# Fitting a two-helix minibinder to a bacterial HEPN domain

This site asks a binder to cover nonpolar and aromatic patches while accommodating the charged side chains that lie among them. The target is a bacterial HEPN domain-containing protein, possibly a single domain of it, and the binder has 66 residues arranged in two helices.

Target sequence: MPVMAFTPNLPAAARRHLEAAEELVTGTRQDVAGYLYGIAAECAVKAMMENIPLVRRDEAFYAHFPELRTILRDALQGRVARPLSALINDDRFLNNWHVRMRYADSRQILSDWVAAWSEQARRAVNAMGS

Starting binder sequence: SSDLFDELVAVIDKRDWYYDQIQRVRRESGGSDDEEAEAIIAALEEKLEDAFEEQDYLVRMIAEES

Every structure and every judgment about binding here comes from prediction, with nothing measured. Each candidate is built on the working design, the best one so far, and compared with it. Mutations are always in the binder.

## 1. I12->Y

I12, on helix 1, only grazes target H17, Y35, L36 and I39. The I12->Y form of the binder is predicted to grip the target far less tightly, and I12 stays. No reliable pose emerges, so any explanation is an inference, but a tyrosine ring may be too large for this space.

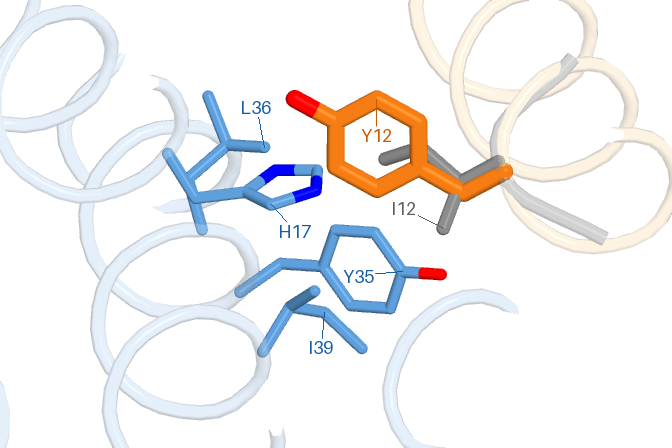
I12->Y laid onto the earlier pose near target H17, Y35, L36 and I39, with the old side chain gray, the new one orange and the target residues blue. These views use one predicted model apiece and draw its polar contacts as dashes; the text goes by what most predictions agree on, which may be fewer bonds.

## 2. Q55->R

Q55, on helix 2, hydrogen-bonds to target H17. With Q55->R, the binder is expected to bind far less tightly, and the candidate is dropped. It cannot be placed on the target with confidence. A positive charge near target R16 may be more than this version of the interface can accommodate.

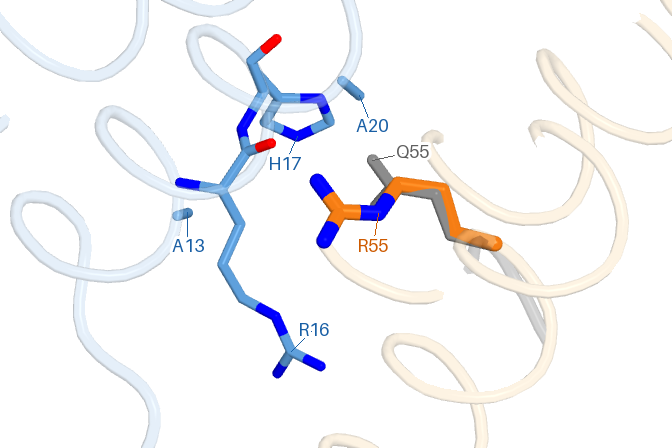
Q55->R laid onto the earlier pose, with target A13, R16, H17 and A20.

## 3. E65->M

E65, at the end of helix 2, brushes target R29. Against the target, E65->M makes for a worse predicted binder, so E65 remains. The new pose is uncertain. Even a loose pairing of glutamate and arginine may supply an attraction that neutral methionine lacks.

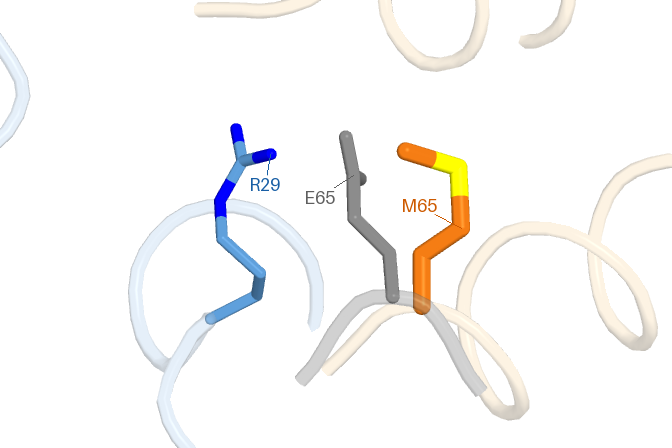
E65->M beside target R29.

## 4. F52->R

F52, on helix 2, rests against target P8, A13 and R16. The F52->R form is predicted to hold the target less tightly and is set aside. No dependable pose results. The mutation plausibly removes a flat packing surface and brings a like charge toward target R16.

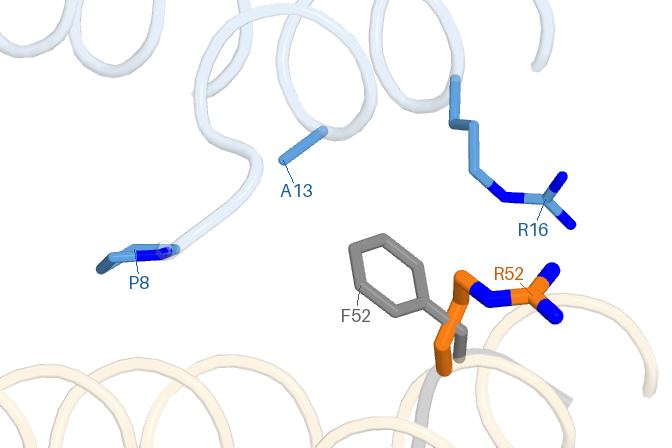
F52->R with target P8, A13 and R16.

## 5. V59->W

V59, on helix 2, sits against target A20 and L24. With V59->W, the binder is expected to bind far more weakly, and valine stays. The candidate has no convincing placement, perhaps because the bulky indole keeps the binder and target helices apart.

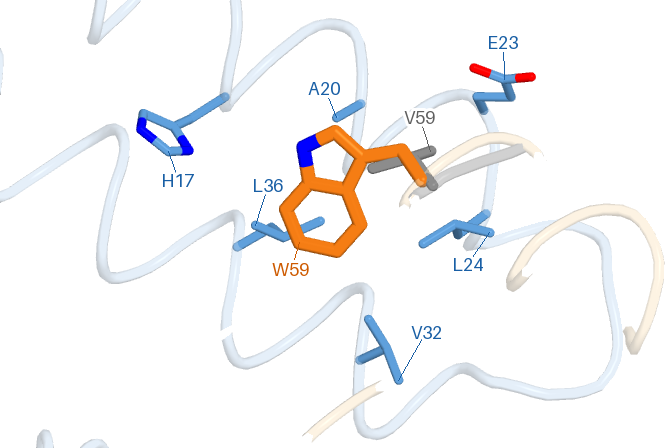
V59->W laid onto the earlier pose, with target A20, L24 and their neighbors.

## 6. I12->V

I12 still makes only glancing contact with target H17, Y35, L36 and I39. Against the target, I12->V makes for a better predicted binder, which becomes the working design.

V12 packs against target H17, Y35 and I39, while contact with target P8 passes from binder F52 to E45. Valine keeps isoleucine's branched, nonpolar character with one carbon fewer, which may let the helix seat more closely.

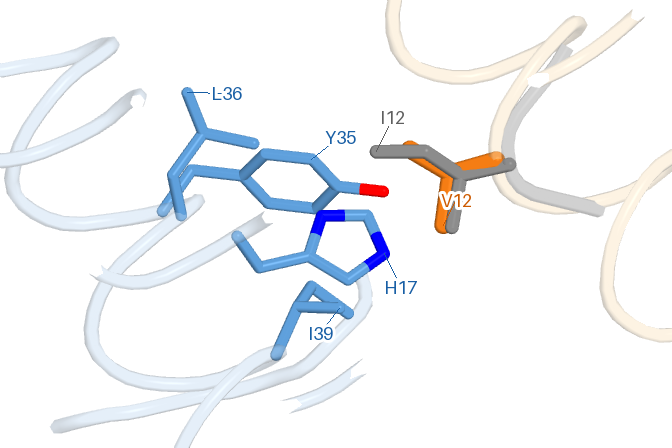
I12->V among target H17, Y35, L36 and I39.

## 7. Y19->D

Y19, on helix 1, leans on target L10 and hydrogen-bonds to target E50. The Y19->D form is predicted to grip far less tightly and is discarded. Its pose is unresolved. Aspartate probably gives up the nonpolar contact and may also be repelled by target E50.

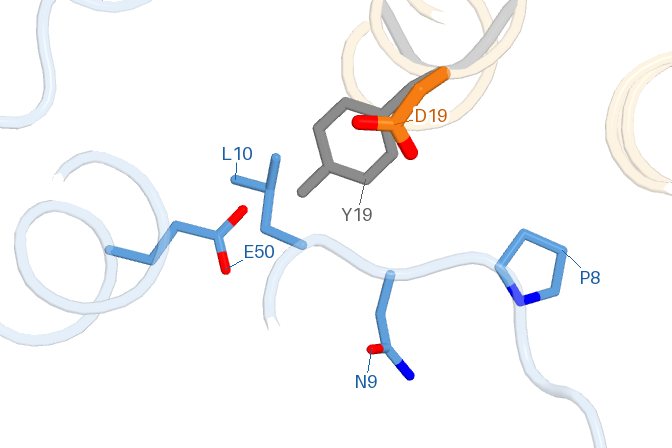
Y19->D laid onto the earlier pose, with target P8, N9, L10 and E50.

## 8. Y19->L

The same tyrosine, touching target L10 and bonded to target E50, now becomes leucine. With Y19->L, the binder is expected to bind more tightly, and the mutation is carried forward.

L19 lies against target N9 and retains neither earlier contact. The hydrogen bond therefore looks dispensable. Taken with the aspartate result, this suggests that the position suits a moderately sized nonpolar side chain.

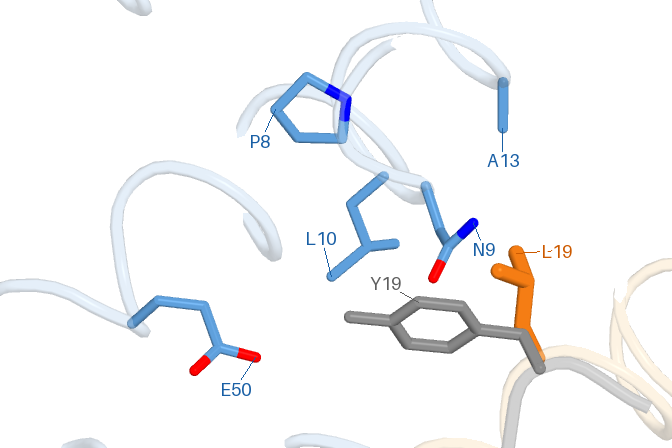
Y19->L with target P8, N9, L10, A13 and E50.

## 9. D20->T

D20, on helix 1, lies against target Y62. D20->T makes for a better binder in the prediction and joins the working design. T20 keeps that contact, and binder L19 now reaches target L10. Neutral threonine, with its methyl group, is probably easier to shelter beside an aromatic ring than a strongly hydrated carboxylate.

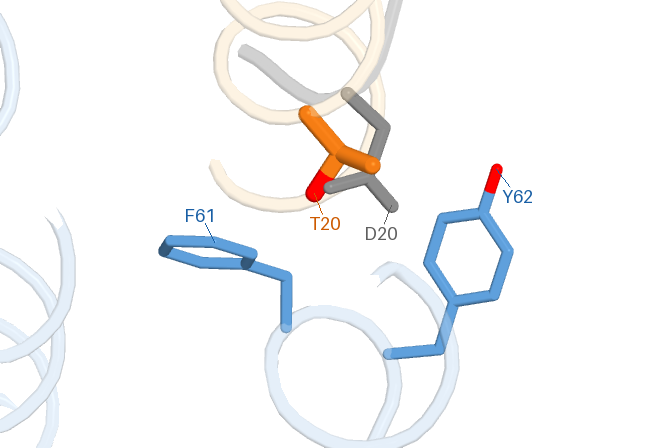
D20->T beside target F61 and Y62.

## 10. D6->Y, R15->I and Q55->R

On helix 1, D6 touches target R102 and forms a salt bridge with it, while R15 hydrogen-bonds to target H17. Q55 bonds to the same histidine from helix 2. The form carrying D6->Y, R15->I and Q55->R is predicted to grip more tightly, and all three mutations enter the working design.

Y6 rests on target R102 and Y103, and I15 on target H17. R55 hydrogen-bonds to target H17 and the backbone of target R16, although the two arginines bring like charges close. Elsewhere, binder D16 gains a salt bridge to target K46, binder L19 reaches target A13, and binder T20 meets target F61. Binder V12, Q23 and V59 lose their contacts with target H17, E50 and E23, respectively.

Q55->R alone is strongly unfavorable in candidate 2, so its effect appears to depend on its surroundings. Removing binder R15 may make room for another positive side chain near target H17. Other positions have also changed since that candidate, however, and no single mutation can take the credit.

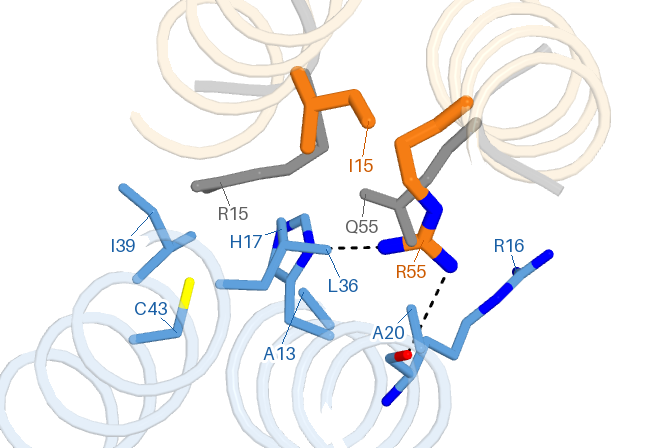
Q55->R and R15->I with target R16, H17 and surrounding residues.

## 11. R24->V

R24, on helix 1, hydrogen-bonds to target Y62. With R24->V, the binder is expected to bind about as tightly, so R24 stays.

V24 packs against target D58 and Y62. Binder T20 gains a hydrogen bond to the backbone of target F61, and binder Q23 touches target L10 and bonds to target E50. These gains may simply offset the loss of the arginine's bond.

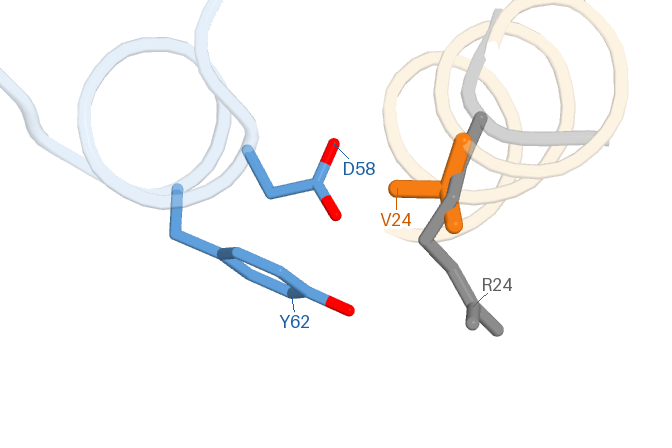
R24->V beside target D58 and Y62.

## 12. R26->L, R27->E and V59->A

On helix 1, R26 hydrogen-bonds to target N9, while R27 touches target R56 and forms a salt bridge with target D58. On helix 2, V59 meets target A20 and L24. Together, R26->L, R27->E and V59->A make for a far worse predicted binder, and none is kept.

There is no trustworthy pose. A lost hydrogen bond, an acid facing target D58 and reduced nonpolar packing are all possible causes, and this candidate cannot separate them.

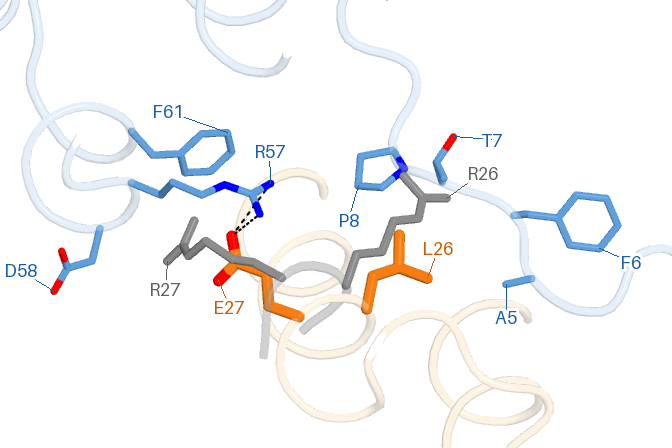
R27->E and R26->L with target residues including F6, P8, R57, D58 and F61.

## 13. D16->H

Binder D16, on helix 1, forms a salt bridge with target K46 but also sits near the negative charge of target E42. The D16->H form is predicted to grip about as tightly, leaving the working design unchanged.

H16 hydrogen-bonds to target K46 and the backbone of target F61, and touches target Y62 and H64. Target D58 gains a salt bridge with binder R24 and is no longer close to binder E28. The new contacts and reduced repulsion seem to balance the lost pairing of charges at target K46.

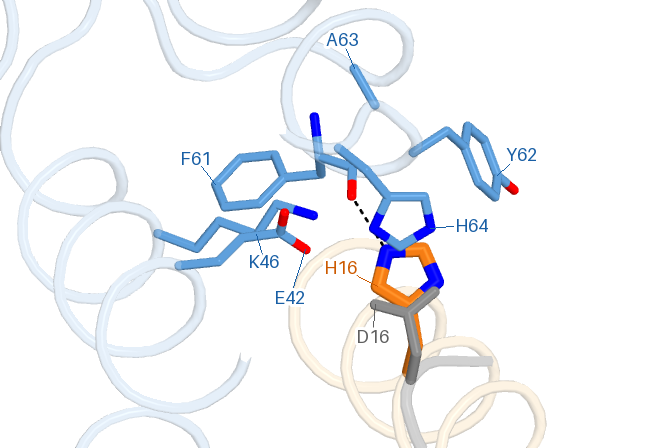
D16->H with target E42, K46, F61, Y62 and H64.

## 14. V12->Y

V12 nestles against target Y35 and I39. With V12->Y, the binder is expected to bind far less tightly, and valine remains. Y12 hydrogen-bonds to target H17 and touches target Y35 and R102, but the binder adopts a different pose. As in candidate 1, the ring seems too large for the original fit.

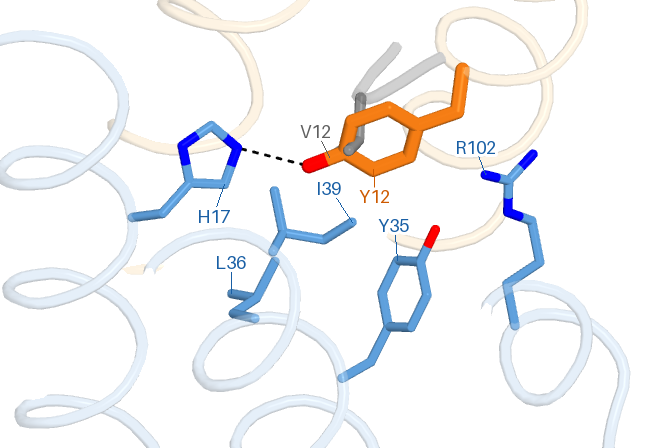
V12->Y with target H17, Y35, L36, I39 and R102.

## 15. V59->P

V59 holds its place against target A20 and L24. Against the target, V59->P makes for a far worse computed binder and is rejected. No reliable complex emerges. Proline lacks the backbone NH needed for helical hydrogen bonding, so it may distort helix 2.

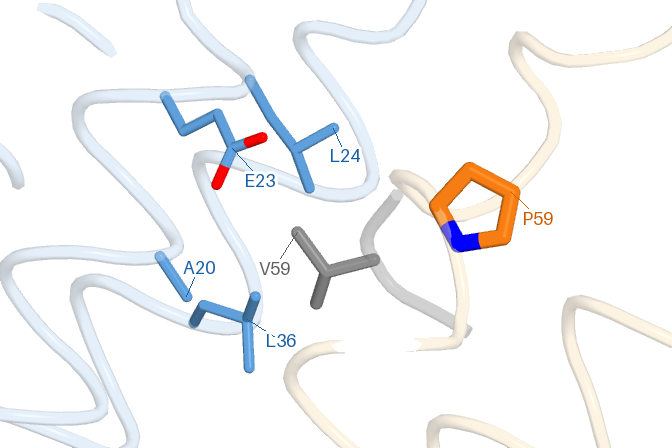
V59->P laid onto the earlier pose, with target A20, E23, L24 and L36.

## 16. R55->K

R55 hydrogen-bonds to target H17 and the backbone of target R16, close to the latter's positive charge. The R55->K form is predicted to hold on about as tightly, so R55 stays.

K55 preserves both bonds and also packs against target H17. Binder T20 loses contact with target F61, and binder E28 no longer sits near target D58. In this setting, either long hydrogen-bond donor seems adequate.

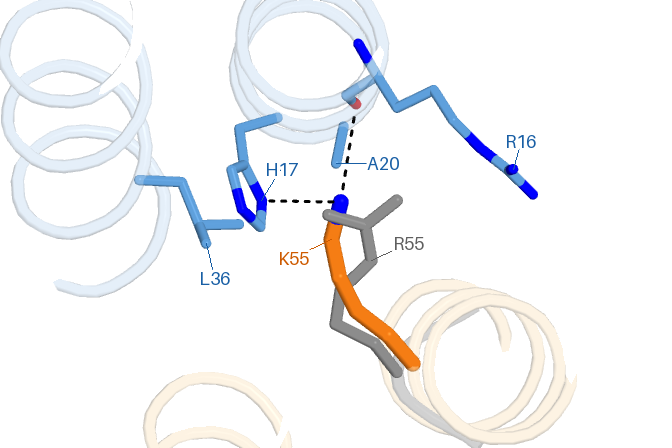
R55->K with target R16, H17, A20 and L36.

## 17. I22->F

I22, on helix 1, rests on target N9. With I22->F, the binder is expected to bind less tightly, and isoleucine is retained. F22 only skims target P8, while binder I15 and T20 lose their packing against target H17 and F61, respectively. The larger ring may disturb how helix 1 sits along the site.

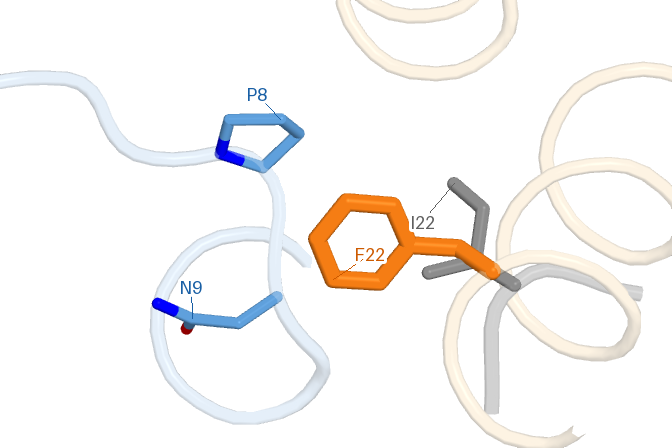
I22->F beside target P8 and N9.

## 18. L8->V, A10->G and R27->H

All three positions lie on helix 1. Binder L8 touches target L36, binder A10 has no lasting target contact, and binder R27 meets target R56 and forms a salt bridge with target D58. Together, L8->V, A10->G and R27->H make for an essentially unchanged binder in the prediction and are not adopted.

V8 only brushes target V32, Y35 and L36, and G10 still has no steady partner. H27 keeps the contact with target R56 but loses the salt bridge. Binder T20 also loses target F61, while binder E28 is no longer near the like charge of target D58. That relief may offset the losses, though the individual effects are unresolved.

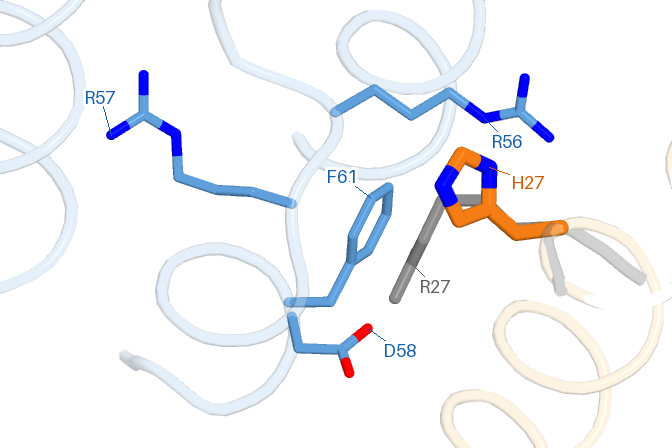
R27->H with target R56, R57, D58 and F61.

## The resulting design

Candidate 10 is the best overall and is predicted to bind far better than the start, with a confidently modelled interface. It carries D6->Y, I12->V, R15->I, Y19->L, D20->T and Q55->R.

Final binder sequence: SSDLFYELVAVVDKIDWYLTQIQRVRRESGGSDDEEAEAIIAALEEKLEDAFEERDYLVRMIAEES

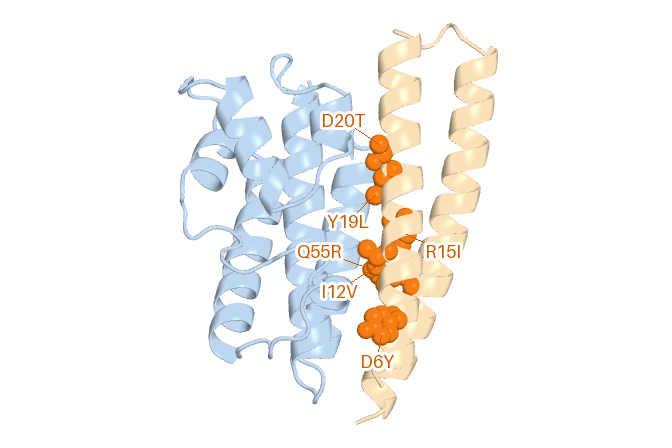
The whole final complex, with the target pale blue, the binder pale orange and the side chains that differ from the start as orange spheres.

## What this target wants from a binder

Along helix 1, the predictions favor compact, uncharged side chains: valine at 12 against target Y35 and I39, leucine at 19 against target N9, L10 and A13, threonine at 20 against target F61 and Y62, and isoleucine at 22 against target N9. Binder F5 and V9 also cover target Y35, though neither is varied. Binder Y6, on target R102 and Y103, and binder I15, on target H17, are supported only as a set with R55.

Along helix 2, they favor keeping phenylalanine at 52 over target A13, R16 and H17, valine at 59 against target A20 and L24, and glutamate at 65 opposite target R29. Position 55 suits a hydrogen-bond partner for target H17, with arginine and lysine comparable in the final setting. Positions 16 and 24 accept different chemistry with little predicted change, and the salt bridge at 27 can be lost in at least one combination.

The predictions argue against large rings at 12, 22 and 59, proline at 59, aspartate at 19, arginine at 52, and arginine at 55 in the otherwise unchanged starting sequence. Overall, they favor modest side chains that fit closely, and added contacts do not reliably bring tighter predicted binding.